The starting design is an 87-residue minibinder that lays its second and third helices against a probable inosine/xanthosine triphosphatase from Ardenticatena maritima.

Target sequence: MHKRTTNQEEAMPIVVVGSRNPVKVAAVQAAFAKLGDAWEVRAVDAPSGVSPQPIGHAETRRGARNRAQAALAAYPNAEFGVGLEGGVFEYDGEWYTGAWCAIVDRDGRVGWAGGGLILLPPAVVEGLRAGHELGTLMDRLSDEHNTKQKMGAIGLLTNGLVGRQETYEHLVLRALARWRRPEWFESEEEAG

Starting binder: GAEEVEAAAREFLENGNKESGPDPDSEEGREADIQRLFELIYQVMAMLEELRAEEAANPTEEVREQIRTLQEQLFMLLIRLFHRLIF

A model of the two together, with the target as the first chain:
């Protein structure tokens, strides 16, 4: 395949992250590095347009898309905008935390991935059990957070097996599937 | 009192730290949210302990409603704390 044809020798394709958070930026960098081409990764502050703590998939997805769209709009020469949004989800009285990724291109295509769901401890749901049990959980969380900050709580819950960046990276890679097999997403109108 | 704790929790649950804190999407904002959540959760837990003692001594619908409201807030604060600790 040709190098990006007639591209000036200094220009790399650009992806923009709708967040300046270094964990999210690093996840996008790691995901795009696996595509085999060199990508310039830029970051912008982008508002989610949703509550600070999205509840449910619709709100979380909307936040991710808003960030991705804002990122793409901020850099007219960028090929992609990427948005990552965390949220909480309820199923049958159990609560989970997870995230969504949206990737948008200039043709209006959107790639989506949601996941990284992890079950929250029963004490979260039961909040009002004997105060001693909740107080003990809270004290332990505070101590462990202050001791293991770089690992994050997903690292605490998995005893170091999974990190925040890795979780986001997997979502970005999955959202990119939209462009790895475009023929599977192509409509007859787009094909024509 | 109970009204002050309830109002503080409501303000955070509706608006986060955005008026006076760093960007909630930043690592500094995430840490600020986590610290505020710990503070609010402990305040709500302490107030619930006081209200339950009051209810046991003098059960009124007003005290029961205060307890229900703070219980709902405690649940939402805990969900947010775990989310911020993980993401």
């Amino acid at each position: 395949m040709h190098k990006r044809t007639t591209n000036q020798e200094e220009a790399m394709p650009i992806v923009v992250v709708g967040s300046r958070n270094p964990v999210k930026v690093a996840a996008v960098q790691a995901a795009f590095a696996k595509l085999g081409d060199a990508w310039e990764v830029r970051a912008v502050d982008a508002p989610s347009g949703v509550s600070p703590q999205p509840i449910g998939h619709a709100e979380t997805r909307r936040g991710a898309r808003n960030r991705a769209q804002a990122a793409l709009a901020a850099y007219p020469n960028a090929e992609f905008g990427v948005g990552l949004e965390g949220g909480v989800f309820e199923y049958d009285g159990e609560w989970y935390t997870g995230a969504w990724c949206a990737i948008v291109d200039r043709d209006g295509r959107v790639g989506w991935a949601g996941g990284g769901l992890i079950l929250l401890p029963p004490a979260v749901v039961e909040g009002l059990r004997a105060g001693h049990e909740l107080g003990t959980l809270m004290d332990r969380l505070s101590d462990e957070h202050n001791t293991k900050q770089k690992m994050g709580a997903i690292g605490l819950l998995t005893n170091g097996l999974v990190g925040r960046q890795e979780t986001y990276e997997h979502l970005v890679l999955r959202a990119l599937a939209r462009w790895r097999r475009p023929e599977w997403f192509e409509s007859e109108e787009e094909a024509g | 009192g109970a009204e002050e704790v309830e109002a503080a929790a409501r303000e955070f649950l509706e608006n986060g730290n955005k008026e006076s804190g760093p960007d909630p999407d930043s690592e500094e904002g995430r840490e600020a949210d986590i610290q505020r959540l710990f503070e609010l959760i402990y305040q709500v837990m302490a107030m619930l302990e006081e209200l339950r003692a009051e209810e046991a001594a003098n059960p009124t619908e007003e005290v029961r409603e205060q307890i229900r409201t703070l219980q709902e807030q405690l649940f939402m604060l805990l969900i947010r704390l775990f989310h911020r600790l993980i993401f």

The binder's helix 2 rests Phe38, Ile41 and Tyr42 on the target's Met138. Helix 3 supplies a hydrophobic stretch from Phe75 to Ile86, and the terminal Phe87 sits against the target's Thr97 and Tyr168. At a polar edge, the binder's Asp25 and Glu27 pair with the target's Lys24 and Arg164, respectively.

However plausible they look, all structures and binding effects here are computed, not measured. Each variant is made from the best design so far, called the parent, and every mutation is in the binder.

Adding E27R and I86V to the binder is expected to make binding far weaker. Glu27 has a hydrogen bond to the target's Asn21 and a salt bridge to its Arg164, whereas Arg27 finds no lasting partner. Val86 keeps the target's Thr97 but lets go of Ala153, Ile154 and Leu157. Charge repulsion is a reasonable suspect, though the two mutations cannot be separated.

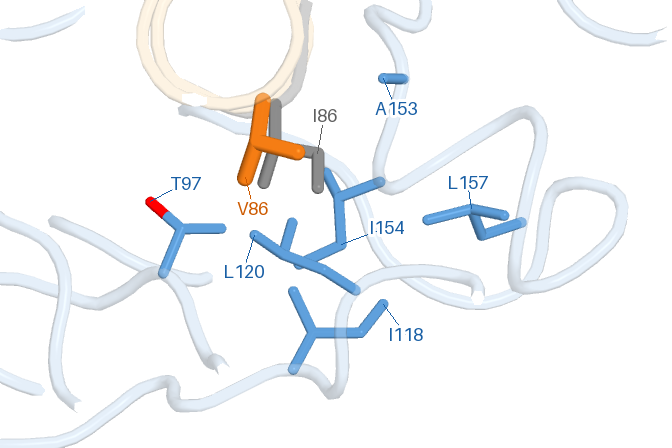
I86V, with the old side chain in gray, the new one in orange and target residues, including Thr97, Ile154 and Leu157, in blue. Dashes in these pictures mark polar contacts in a single prediction; only those that persist from model to model count as bonds in the text.

The variant with F75W and I86Y is predicted to bind about as well as the parent, which stays in place. Trp75 remains on the target's Trp95 and trades Val125 for Leu128. Tyr86 keeps the isoleucine's partners and adds the target's Ile118 and Leu120. There seems to be room for larger rings, but together they bring no clear benefit.

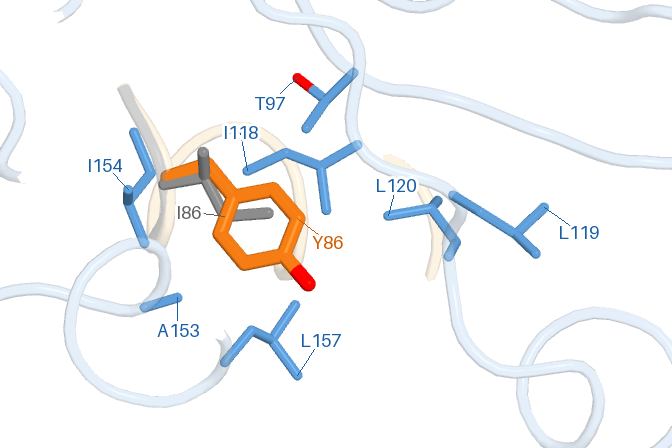
I86Y among the target's Thr97, Ile118, Leu120 and Leu157.

Relative to the parent, I34G weakens the modelled association. Ile34 leans on the target's His145, which glycine hardly reaches, and the binder's Glu31 and Leu85 lose hold of that histidine too. Glycine's flexibility may also loosen helix 2.

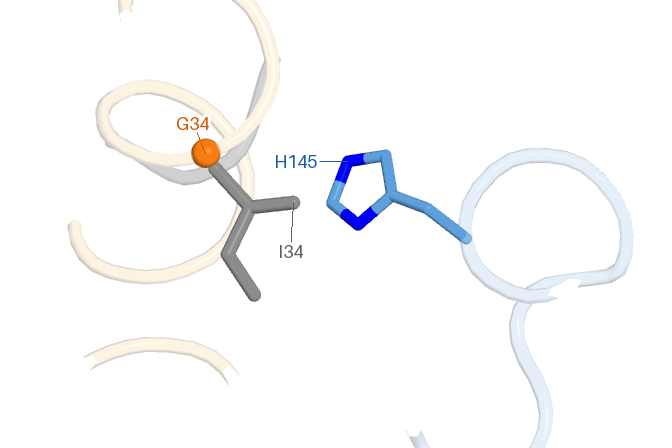
I34G beside the target's His145.

If R80F is made, binding is predicted to be better. Arg80 lies against the target's Gln53, while Phe80 also reaches its Ile55 and Val88, nonpolar side chains that probably suit a ring better than a charged group. Nearby, the binder's Ile79 picks up the target's Leu120. This variant becomes the parent.

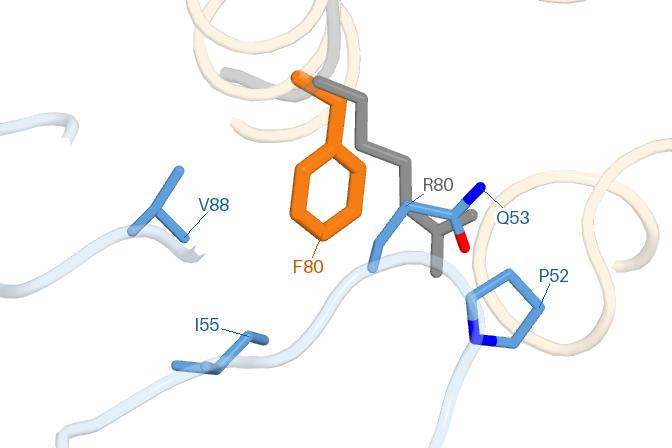
R80F with the target's Pro52, Gln53, Ile55 and Val88.

R68A is computed to be neutral for binding. Neither arginine nor alanine at this helix 3 position keeps in touch with the target, which likely explains the indifference. The mutation is not kept.

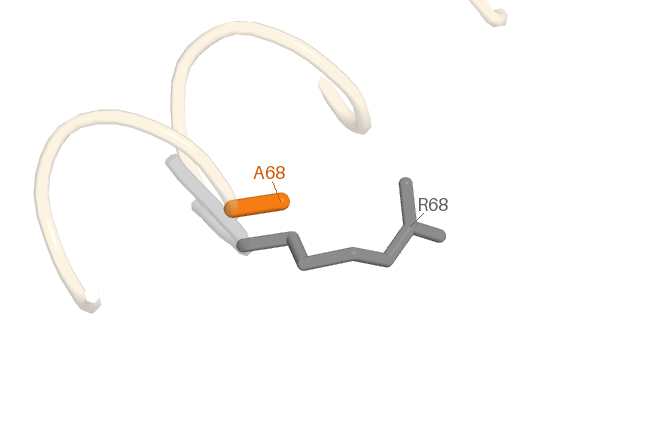
R68A, with no target residue near enough to draw.

Adding I79Q and L81Y is expected to weaken binding. Gln79 stays on the target's Val88 and Trp95 but loses Leu120, and Tyr81 meets the target's Met138 just as leucine does. The binder's Tyr42 also shifts its hydrogen bonds along the target backbone. A polar amide in greasy surroundings could be costly, as could the extra bulk at 81.

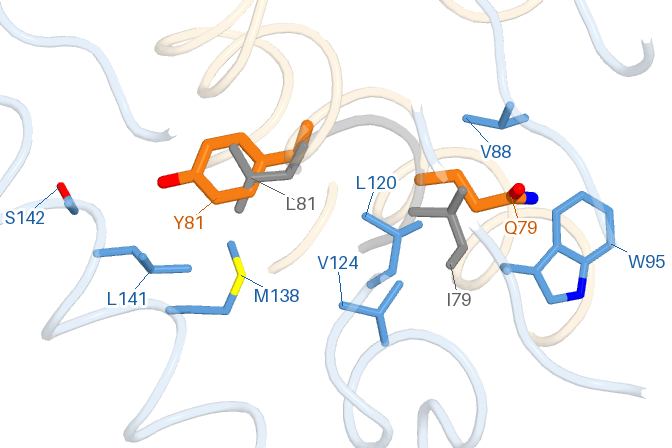
I79Q and L81Y near the target's Val88, Trp95, Leu120 and Met138.

The variant with F80Q and I86A is predicted to bind better. Both side chains actually touch less of the target, with Gln80 retaining Gln53 and Ala86 retaining Leu157. Helix 2 gains, however, as its Leu48 and Arg52 reach the target's Leu128 and its Phe38 reaches the target's His145. The binder may be settling a little differently. Both mutations carry forward into the new parent.

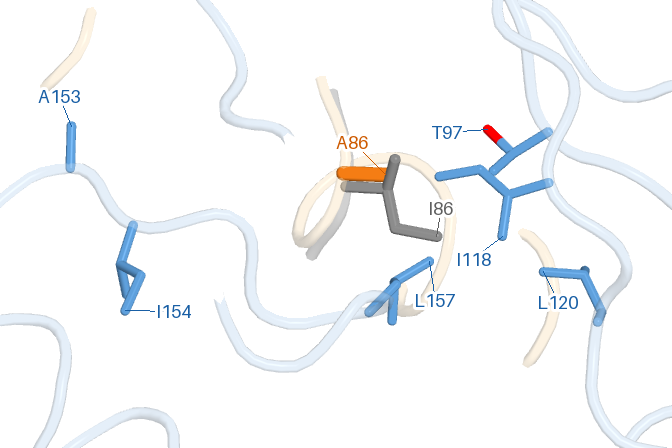
I86A among the target's Thr97, Ala153, Ile154 and Leu157.

Relative to this parent, F38L leaves the modelled association about the same and is not adopted. Phe38 spans the target's Met138, Leu141, Ser142 and His145, while leucine keeps only Ser142. The contacts do not explain why that loss costs so little.

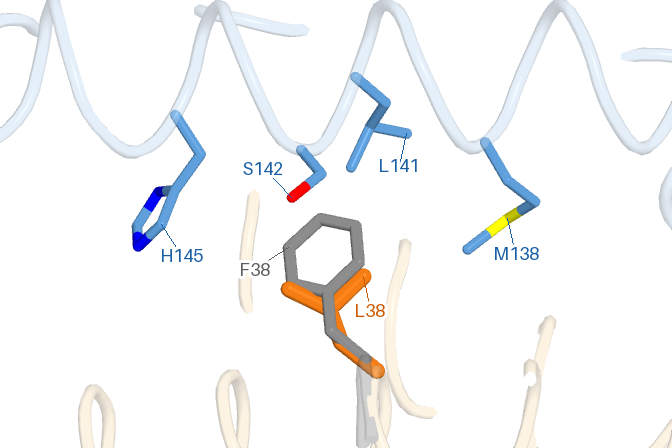
F38L facing the target's Met138, Leu141, Ser142 and His145.

If R68A and A86I are made together, binding is predicted to be far poorer. Position 68 still has no lasting partner. Ile86 regains the target's Thr97 and Ile154, but helix 2 gives up its new packing against the target's Leu128 and His145. Since R68A alone is neutral in an earlier parent, suspicion falls on the isoleucine.

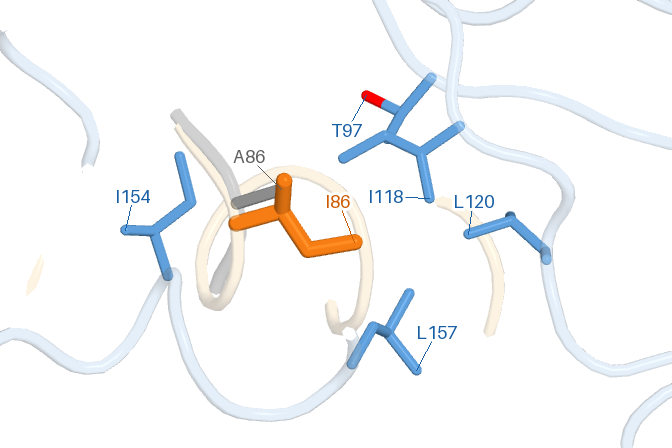
A86I with the target's Thr97, Ile154 and Leu157.

Pairing P22L with A86I is computed to be unfavorable for binding. Loop position 22 makes no persistent contact as either proline or leucine. Ile86 adds the target's Thr97 and Ile118, while the binder's Arg52 again leaves the target's Leu128. A cost from losing the loop's proline cannot be excluded.

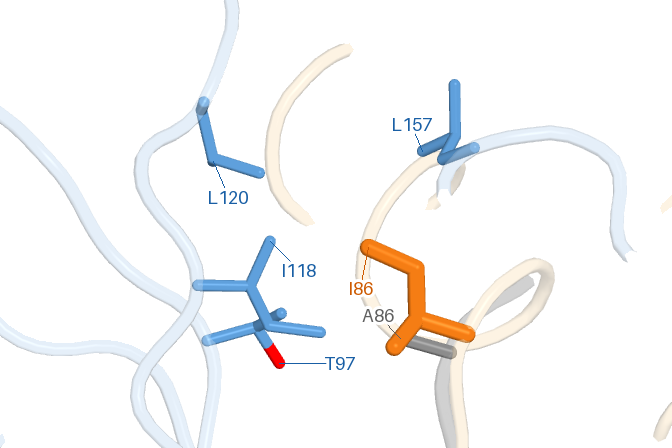
A86I beside the target's Thr97, Ile118, Leu120 and Leu157.

Adding A86I alone is expected to make binding weaker. Isoleucine picks up the target's Thr97 and Ile154, yet the binder's Leu48 and Arg52 both come off the target's Leu128. This isolates alanine as the preferred residue in this parent, perhaps because it lets helix 2 seat better. It is no simple size rule, since the earlier variant containing Tyr86 holds level and the one containing Val86 falls sharply, each with a second mutation.

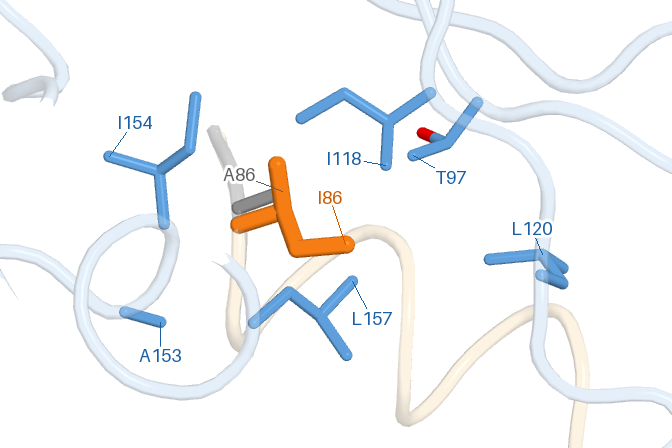
A86I surrounded by the target's Thr97, Ala153, Ile154 and Leu157.

The K18I variant is predicted to bind about as well as the parent. Neither side chain at this loop position engages the target consistently, and new packing between the binder's Glu31 and the target's Gln149 makes no evident difference. Lys18 stays.

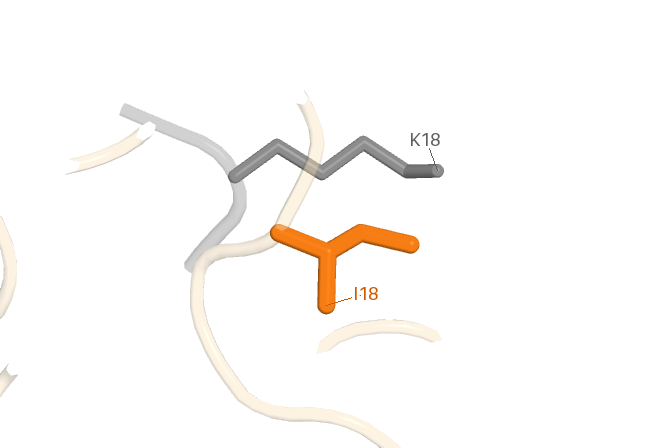
K18I, with no target residue within drawing range.

Relative to the parent, L85F weakens the modelled association. Near the end of helix 3, the ring keeps leucine's contacts with the target's Leu141, His145 and Leu156 and adds Leu157. Meanwhile, the binder's Leu48 and Arg52 lose the target's Leu128, so accommodating the ring may cost some fit elsewhere.

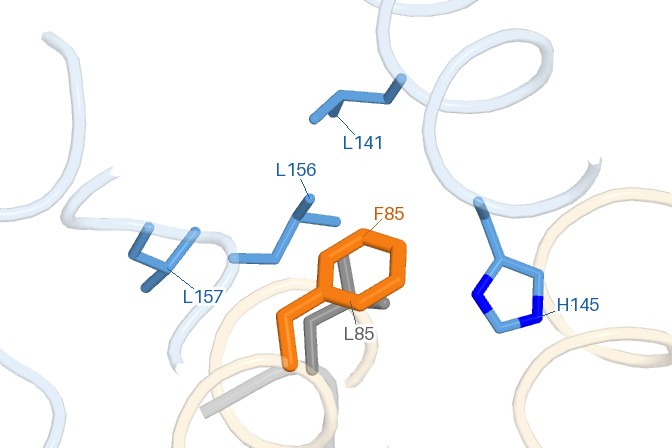
L85F against the target's Leu141, His145, Leu156 and Leu157.

If E27D and F38H are made, binding is expected to be much poorer. The shorter Asp27 preserves the salt bridge to the target's Arg164 but loses the hydrogen bond and packing with its Asn21. The more polar His38 keeps the target's Met138 and Ser142 but drops Leu141 and His145. Leucine's tolerance at 38 hints that Asp27 is the problem, though histidine could carry its own penalty.

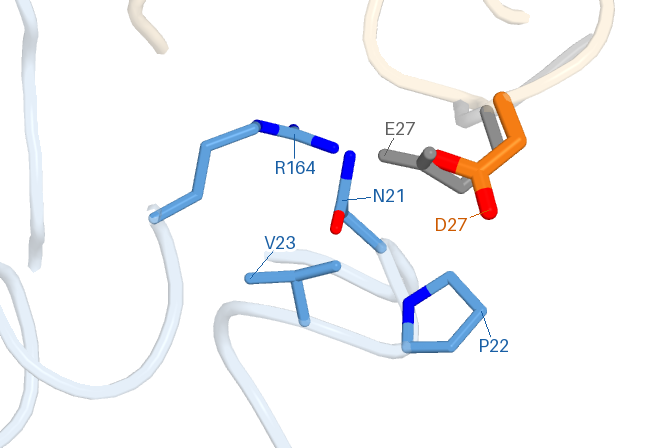
E27D with the target's Asn21, Pro22, Val23 and Arg164.

F75H is computed to be unfavorable for binding. Phe75 touches the target's Trp95 and Val125, and histidine keeps only the valine. A large hydrophobic ring against Trp95 seems useful, which also fits the tolerated variant containing Trp75.

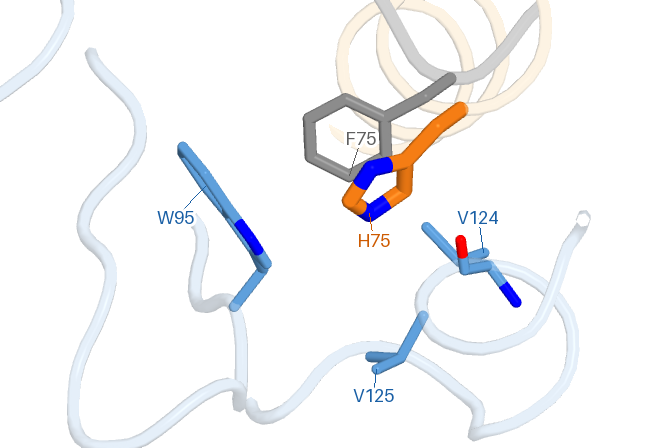
F75H near the target's Trp95, Val124 and Val125.

Adding M76L and F82Y is predicted to make binding weaker. Position 76 only grazes the target's Ile55 either way. Phe82 nestles among the target's Leu120, Pro121, Val124, Leu137, Leu141 and Leu157, and tyrosine loses Leu137. Burying a hydroxyl there is the likelier cost, although neither mutation is tested alone.

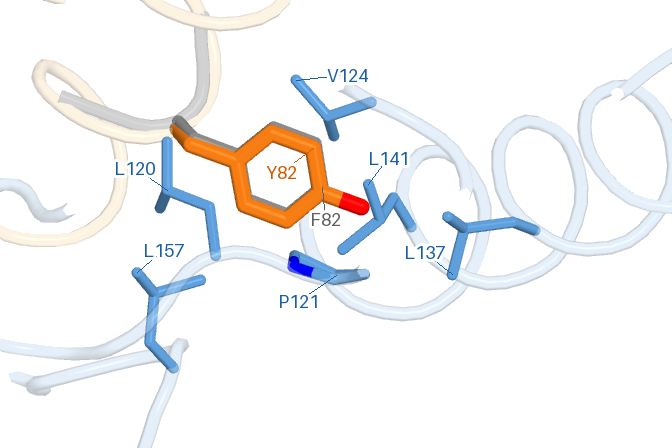
F82Y among the target's Leu120, Pro121, Val124, Leu137, Leu141 and Leu157.

The best design overall differs from the start by R80Q and I86A. It is predicted to bind far better than the starting design, and its interface is modelled with confidence.

Final binder: GAEEVEAAAREFLENGNKESGPDPDSEEGREADIQRLFELIYQVMAMLEELRAEEAANPTEEVREQIRTLQEQLFMLLIQLFHRLAF

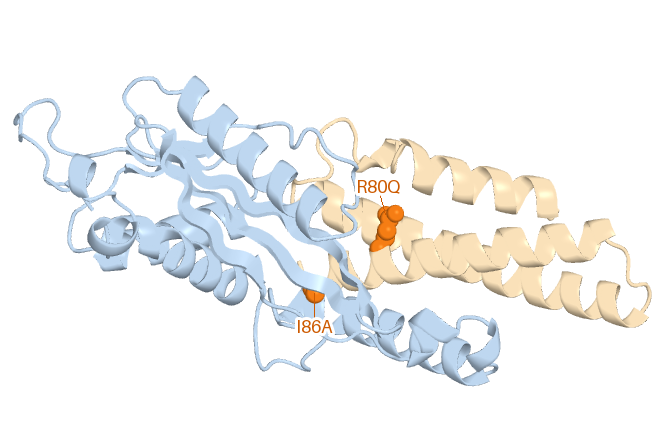
The final complex, with the target in pale blue, the binder in pale orange and the side chains changed by R80Q and I86A as orange spheres.

For this target, the predictions favor a hydrophobic face on the binder's helix 3, with a large aromatic at 75, Ile79, Phe82 and Leu85, followed by the terminal Phe87. They prefer alanine to isoleucine at 86. At 80, phenylalanine improves on arginine, and glutamine works alongside Ala86, though its own contribution is unresolved. On helix 2, they favor Glu27 reaching the target's Asn21 and Arg164, Ile34 against the target's His145, and Leu48 and Arg52 on the target's Leu128. Binder position 38 accepts phenylalanine or leucine, while the single mutations at 18 and 68 offer nothing.

The predictions argue against glycine at 34, histidine at 75 and phenylalanine at 85. Less directly, from paired mutations, they discourage shortening Glu27 or reversing its charge, and placing polar groups at 79 or 82. Extra contact at one position is worth having only if the rest of the interface stays seated.